Interviewer: The target is bacterial single-stranded DNA-binding protein, with this sequence: MSSLNRVILIGRLVRDPELRTTNTGKSVVEFSIAVDKRFKPQDPSQPTADFFRCKAWDKTAEFVSNYLSKGRLAAVEGRIETRKFVDKEGNNREIFEIVADSVQGLDRPRDDAPGNAGGGQSYGGGGGRPAGGAAPSPDEYDPFADE

The starting minibinder is: SKMERLFGKFSAIQRIERAEAAAAALLAFMAEGERLLAEFKNSKGEGEALEYDMYLYRYEELVRLGKRELRAKRRREAQ

Folding the sequences together gives this model.
């Protein structure tokens, strides 16, 4: 009998992924996936989603950083691993990370005017554009603009 | 936590019927939320990165909801 370690998640990126290079020259990206809870709490102080830390390497990392952005729906498949470190206070800590070997975008990239490679809501910015098109950028339409 | 206490105040904002008062309360909520998130980001270590993402995500959800409800209150007052 051998061991099995496989994780498959579908959720939304919490923030834009940021590609970086390790000391050995490998590409890596760390990102978080929000997966909605099946039964959402009524109390607004309670989270409505579960959050999972993901890591991707090399070509997978480049795909995530180039083609996915905040709010995008993605399928992540890989394995869950533990990582130990010493925190700022000198305490031994352990975290769980999902090391993705496959990541797939499941919704359309944002289709508004150029200047934002993703993120934001396409329907929220359908007419408005930062580049003079239908930009959702800081416009005077903000319904919260009360001075 | 400070963030959780802030989030717990959101339902009181939702119950404010007058749009002007609701807007003022939502602005105060946003100002405190931005400050607390910045403090958390500056003080967090690697072990708290997921917790920061959780708070950021929830905060942004509540702000979107608050703005939507404020628009509805303003529309009702204009009728």
């Amino acid at each position: 009998m051998s061991s099995l370690n496989r994780v498959i998640l579908i959720g939304r990126l919490v923030r834009d992924p940021e590609l970086r290079t390790t000391n050995t020259g490998k590409s890596v990206v760390e990102f978080s996936i929000a997966v909605d809870k099946r039964f959402k709490p009524q109390d607004p102080s309670q989270p409505t989603a579960d959050f999972f830390r993901c890591k991707a390497w090399d070509k997978t990392a480049e795909f995530v950083s180039n083609y996915l952005s905040k709010g995008r729906l993605a399928a992540v498949e890989g394995r869950i691993e533990t990582r130990k470190f010493v925190d700022k206070e000198g305490n031994n800590r352990e975290i769980f990370e999902i090391v993705a070997d496959s990541v797939q975008g499941l919704d359309r990239p944002r289709d508004d005017a150029p200047g934002n490679a993703g993120g934001g809501q396409s329907y929220g910015g359908g007419g408005g554009r930062p580049a003079g098109g239908a930009a959702p950028s800081p416009d005077e339409y903000d319904p919260f603009a009360d001075e | 936590s400070k963030m959780e206490r802030l989030f717990g105040k959101f339902s009181a904002i939702q119950r404010i019927e007058r749009a002007e008062a609701a807007a003022a309360a939502l602005l105060a909520f946003m100002a405190e939320g931005e400050r607390l998130l910045a403090e958390f980001k500056n003080s967090k270590g690697e072990g708290e990165a997921l917790e920061y993402d959780m708070y950021l995500y929830r905060y942004e959800e509540l702000v979107r909801l608050g703005k939507r409800e404020l628009r509805a209150k303003r529309r009702r007052e204009a009728q």

Every structure and every effect on binding here comes from computation, not experiment.

The first mutant is E60K, in the binder's third helix, where E60 forms a salt bridge with target K70. What happens?

Designer: It is predicted to weaken binding, so the starting design remains the running best. The new lysine sits near target K70, and the binder shifts. Attraction has probably become repulsion.

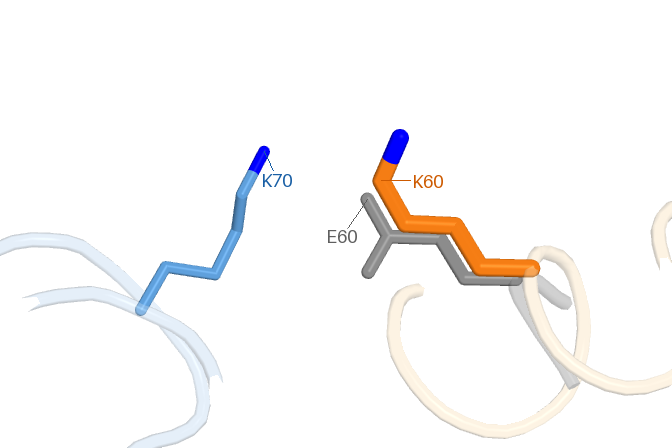
E60K beside target K70, with the old side chain gray, the new one orange and target residues blue. Only one of the repeated predictions is pictured each time, with dashes for its possible hydrogen bonds; only those that persist from model to model count as bonds in the text.

Interviewer: In the same helix, binder L62 only grazes target P44. What does L62Q do?

Designer: It is computed to be favorable and becomes the running best. The glutamine has no steady partner, but the binder repositions: its D53 gains a salt bridge with target R53, and its R58 reaches the target's S45 backbone and P47. Some other contacts lapse, so any benefit seems to come from the overall fit.

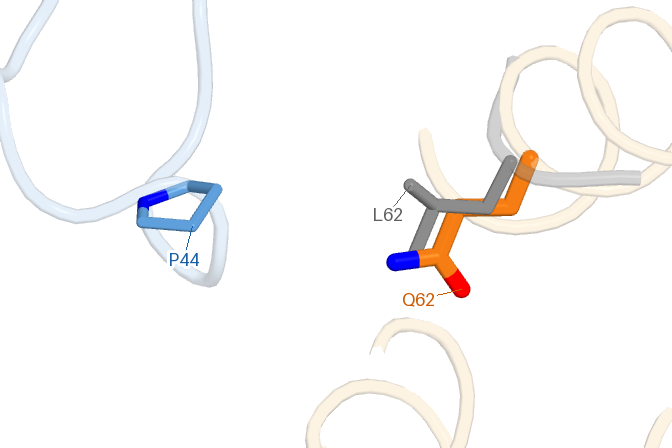
L62Q near target P44.

Interviewer: Binder Y52, also in the third helix, lightly touches target R15. How does Y52R fare?

Designer: Predicted binding weakens sharply, and tyrosine stays. The arginine brings a positive charge near target R15, which likely repels it. Binder S43 also loses its backbone hydrogen bond to target K88, and binder E48 its salt bridge to target R93.

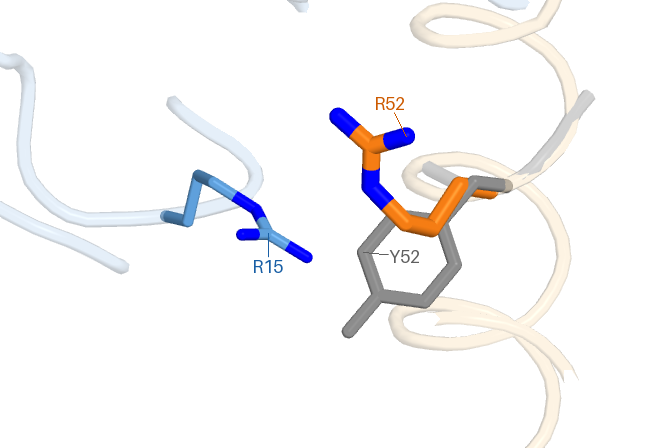
Y52R beside target R15.

Interviewer: What about A23K with G47S? Binder A23, in the second helix, has no steady contact, while G47, in the following loop, brushes target F85 and R93.

Designer: The pair is predicted to diminish binding greatly and is dropped. The lysine rests against target F144 and the serine against F85, but salt bridges to target R93 and R53 disappear. The loop may need glycine's flexibility, though this mutant cannot separate the substitutions.

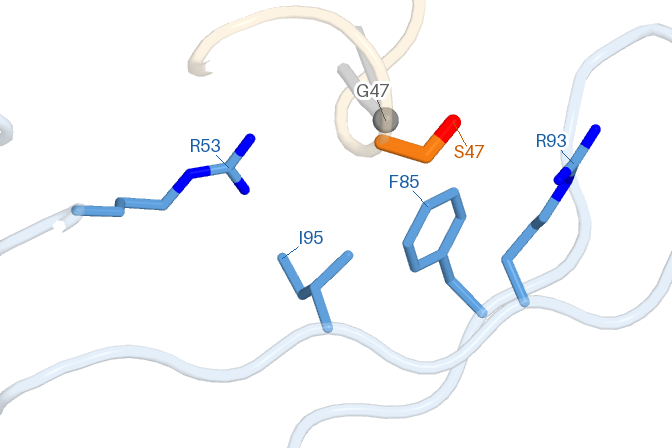
G47S among target R53, F85, R93 and I95.

Interviewer: And G47E alone, replacing that same glycine near target F85 and R93?

Designer: It is computed to be strongly unfavorable, so glycine remains. The new residue touches target F85 and makes a backbone hydrogen bond to target R53, yet the binder shifts, its E46 leaves F85, and its D53 loses the salt bridge to R53. Both glycine replacements lose that bridge, suggesting that a side chain here disturbs the loop's fit.

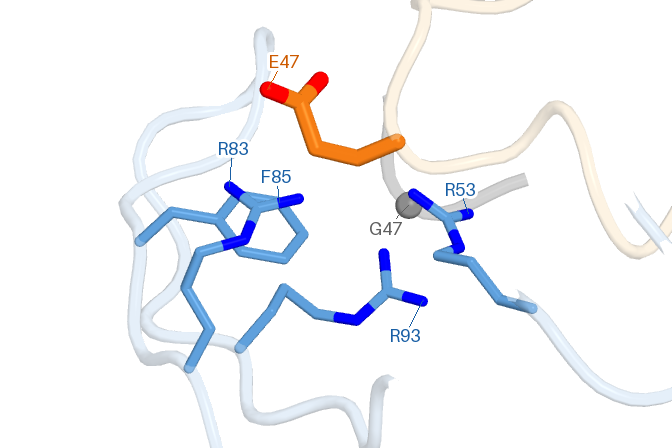
G47E with target R53, R83, F85 and R93.

Interviewer: Next come E46Y and D53S. Binder loop residue E46 pairs with target R83 and lies against F85. Binder D53, in the third helix, contacts target V14, hydrogen-bonds to S32 and forms salt bridges with R15 and R53.

Designer: Together they are predicted to weaken binding severely, and neither is kept. The mutant cannot be placed reliably, so its contacts are unknown. Removing negative charges from an arginine-rich site is a plausible cause, but either substitution could be responsible.

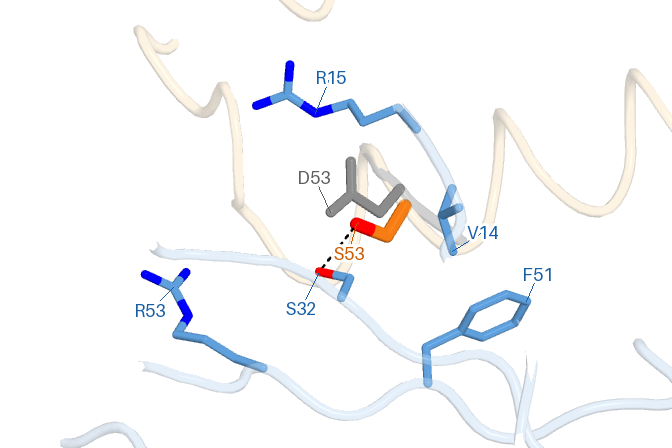
D53S with target V14, R15, S32, F51 and R53.

Interviewer: Binder Y57, midway along the third helix, sits against target V14, A34 and F51. Does Y57W change anything?

Designer: Predicted binding is about the same, and the running best keeps tyrosine. Tryptophan covers the same target residues, so this hydrophobic patch appears to accept either aromatic side chain without rewarding the larger one.

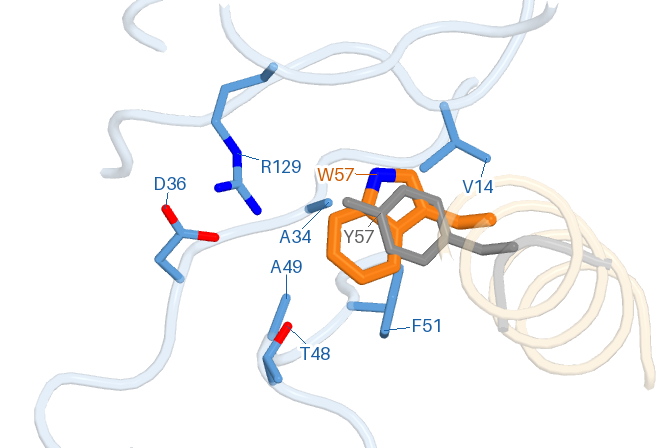
Y57W with target residues including V14, A34 and F51.

Interviewer: How about D53E with R71I? Binder D53 engages target V14, R15, S32 and R53, whereas binder R71, late in the third helix, has no steady partner.

Designer: This mutant is computed to be highly unfavorable and is set aside. No dependable binding arrangement emerges. Glutamate preserves the charge, so its extra length may spoil the geometry around target S32 and the arginines, although R71I could contribute.

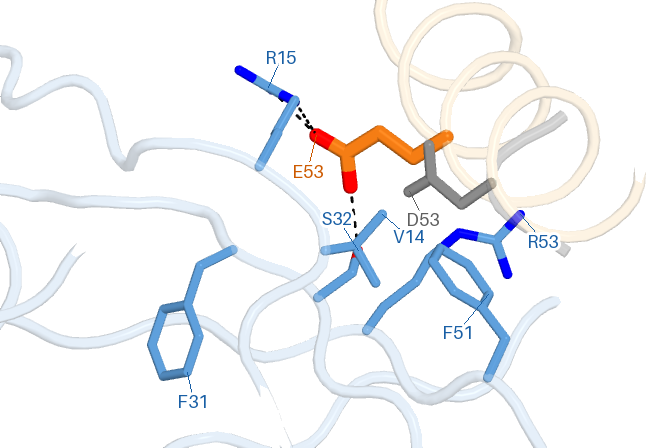
D53E with target residues including R15, S32 and R53.

Interviewer: Another mutant combines E48A and R71Y. Binder E48, at the start of the third helix, forms a salt bridge with target R93, and binder R71 is unengaged.

Designer: The combination is predicted to diminish binding, leaving the running best unchanged. Alanine loses the bridge, and binder E46 slips off target F85. The tyrosine hydrogen-bonds to the target's P136 backbone and meets P138 and Y141, but these contacts with the target's tail apparently fail to offset the losses.

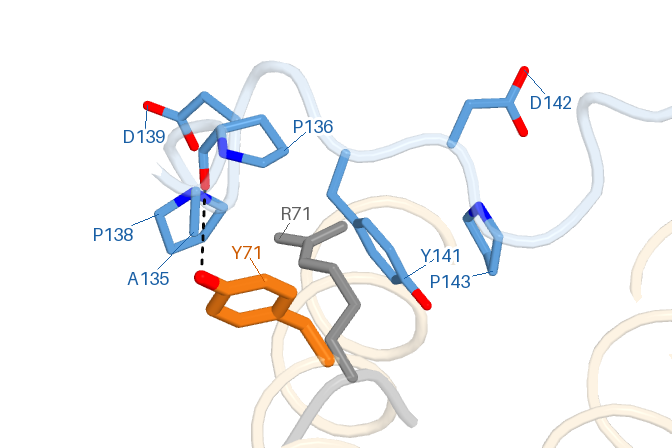
R71Y with target residues including P136, P138 and Y141.

Interviewer: What of D53Y with R74G? The aspartate again starts among target V14, R15, S32 and R53, and binder R74, near the third helix's end, holds no steady contact.

Designer: A large loss of binding is predicted, and both are discarded. The placement is too uncertain to read contacts from. Tyrosine is bulky and uncharged, which probably suits this site poorly. Each D53 replacement fares badly, though always alongside another substitution.

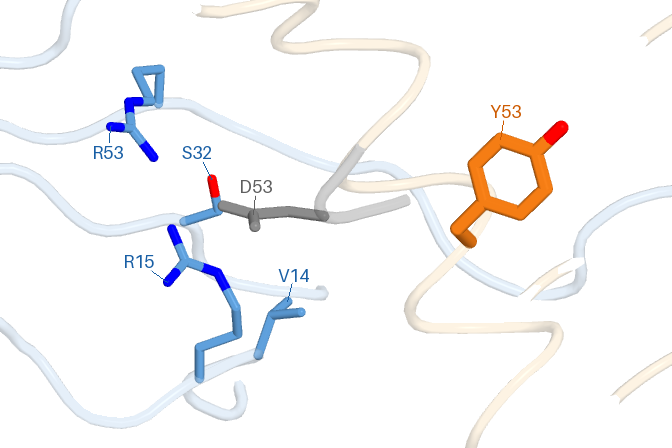
D53Y, laid onto the earlier design's pose, with target V14, R15, S32 and R53.

Interviewer: Binder K67, in the third helix, has no lasting target contact in the running best. What does K67L give?

Designer: It is computed to be roughly neutral, so lysine stays. Leucine settles against target Y141, but this tail contact seems to add little.

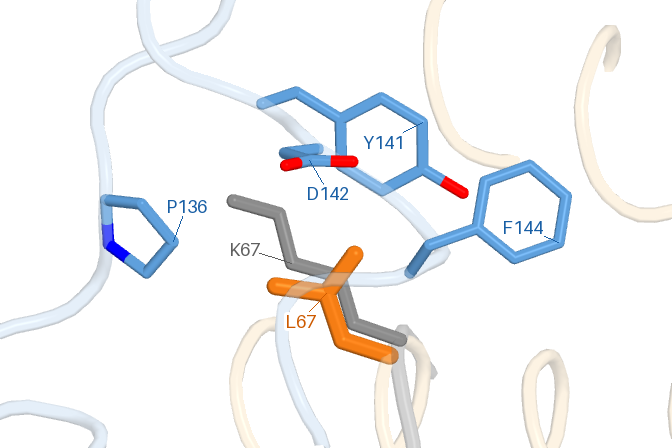
K67L with target P136, Y141, D142 and F144.

Interviewer: Now A38E in the second helix and L65R in the third. Neither original residue has a steady target contact.

Designer: They are predicted to strengthen binding, and both join L62Q in the running best. The glutamate remains unengaged, and the arginine only skims target P44. Elsewhere, binder F7 meets target S45, binder A23 meets target F144, and binder E61 hydrogen-bonds to target T48. The effect may be indirect, and neither substitution can be credited alone.

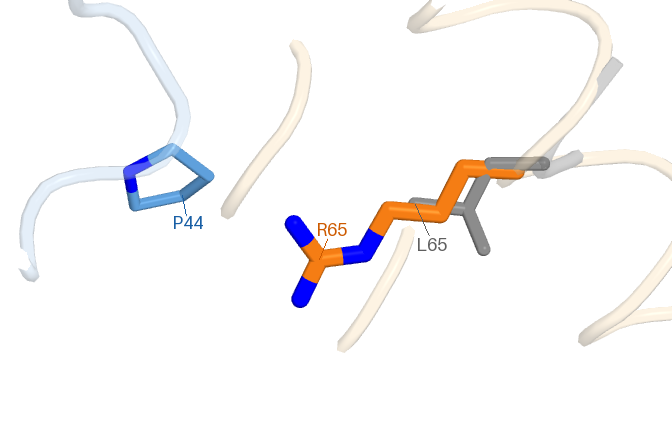
L65R near target P44.

Interviewer: In the first helix, binder Q14 just reaches target P44. What happens with Q14I?

Designer: Predicted binding hardly moves, and glutamine is retained. Isoleucine finds no steady partner. Binder F7 leaves target S45 and binder E48 leaves target R93, so the contacts do not explain the unchanged outcome.

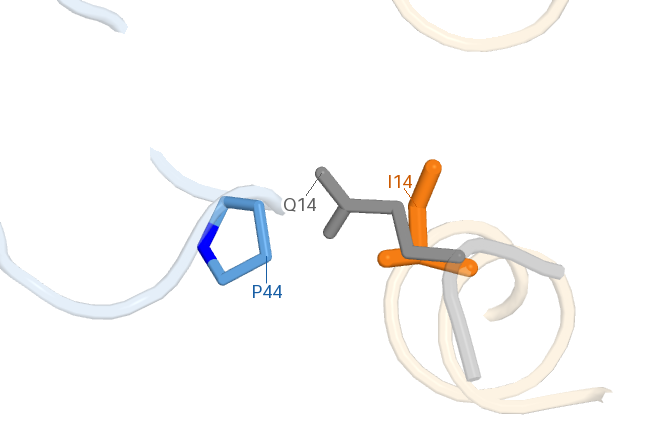
Q14I near target P44.

Interviewer: And S11A with M30A? Binder S11, in the first helix, grazes target P44, while binder M30, in the second, has no consistent contact.

Designer: The computed effect is negligible, and neither is carried forward. Binder A11 still grazes P44, A30 stays unengaged, and A23 loses touch with target F144. The original side chains seem to matter little to the interface.

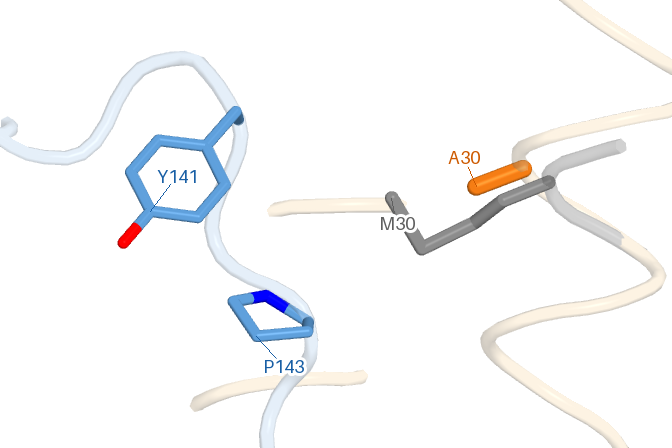
M30A with target Y141 and P143.

Interviewer: Take K44M with E48D. Binder loop residue K44 brushes target K88, and binder E48 has its salt bridge with target R93.

Designer: This pair is predicted to boost binding and enters the running best. Methionine still brushes target K88, and aspartate keeps the bridge. Removing a positive charge near K88 may help, as may the shorter acid, but their shares are unknown. Binder K41 also comes near target R15, a like-charge pairing that is apparently tolerated.

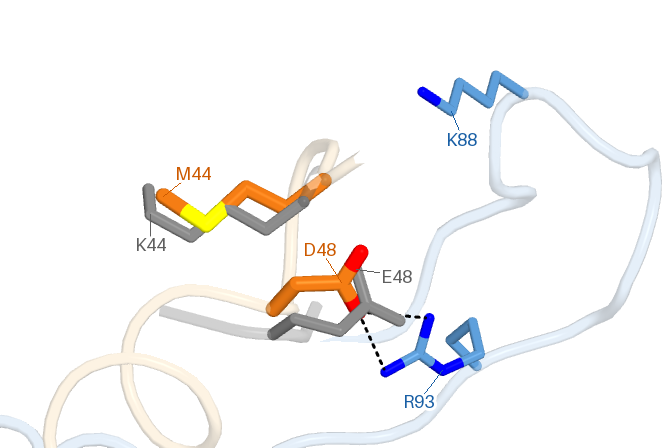
E48D and K44M with target K88 and R93.

Interviewer: Binder K67 still lacks a steady partner. What about K67R?

Designer: Binding is predicted to stay level, so the running best stands. The binder shifts, and arginine lies against target F144 and forms a salt bridge with E147. As with leucine here, reaching the target's tail brings no clear benefit, perhaps because that tail is flexible.

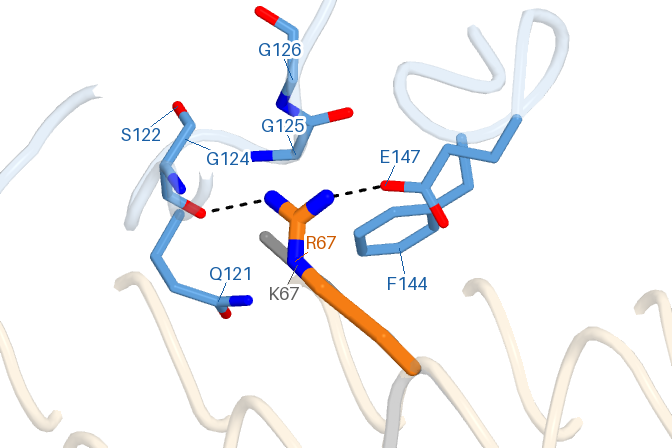
K67R, with the old binder laid onto the new pose, near target residues including F144 and E147.

Interviewer: How do R58L and R64I fare, both in the third helix? Binder R58 hydrogen-bonds to the target's S45 backbone and touches P47 and F51, while binder R64 has no stable contact.

Designer: They are computed to make little difference and are not adopted. The binder moves, leucine meets target Q46 and P47, and isoleucine stays unengaged. New packing, including binder Y57 against target A49, may compensate for the lost hydrogen bond.

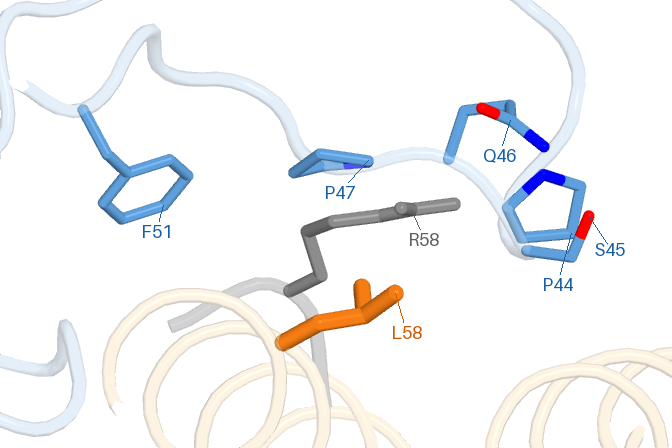
R58L with target P44, S45, Q46, P47 and F51.

Interviewer: Consider L50M with M54G, in that same helix. Binder L50 nestles against target F51, F52 and R53, and binder M54 against F51.

Designer: The mutant is predicted to weaken binding greatly and is rejected. Methionine keeps leucine's partners, but glycine scarcely reaches target F51, although binder Y57 gains contact with target A49. Glycine probably leaves a gap and destabilizes the helix, but L50M could share the blame.

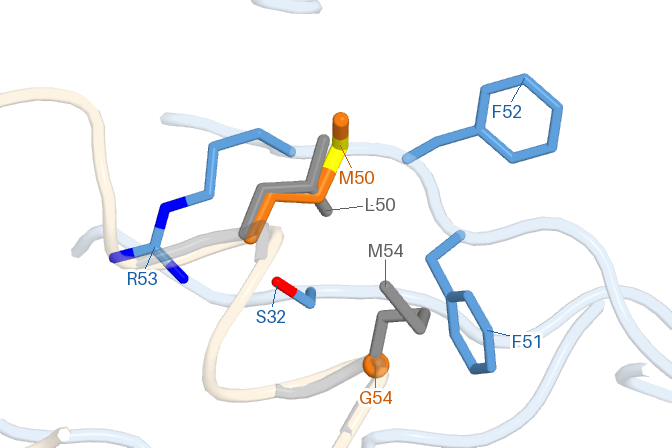
L50M and M54G with target S32, F51, F52 and R53.

Interviewer: Which design is best overall?

Designer: The one carrying A38E, K44M, E48D, L62Q and L65R. It is predicted to bind far better than the start, with a confidently modelled interface in which binder Q62 now hydrogen-bonds to the target's P44 backbone.

Its sequence is: SKMERLFGKFSAIQRIERAEAAAAALLAFMAEGERLLEEFKNSMGEGDALEYDMYLYRYEEQVRRGKRELRAKRRREAQ

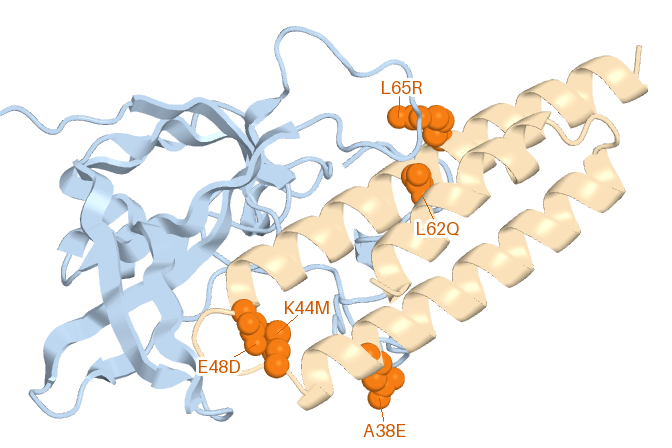
The final complex, with the target pale blue, the binder pale orange and side chains that differ from the start as orange spheres.

Interviewer: So what does this target want from a binder?

Designer: The predictions favor a hydrophobic helix face bordered by acids. Binder L50, M54 and Y57 cover the patch around target F51, with tyrosine or tryptophan serving at position 57. Among the acids, binder E46 meets target R83, binder D48 meets R93, and binder E60 meets K70. Binder D53 appears central, its short side chain fitting among target R15, S32 and R53. At the edge, glutamine is favored over leucine at binder position 62, near target P44.

The predictions argue against positive charges at binder positions 52 and 60 and against replacing loop glycine 47. Less directly, since those mutants carry paired substitutions, they discourage altering binder D53, removing the acid at 48 or stripping the side chain from 54. Extra contacts with the target's tail bring no clear predicted gain in binding, so the hydrophobic patch and its surrounding salt bridges come first.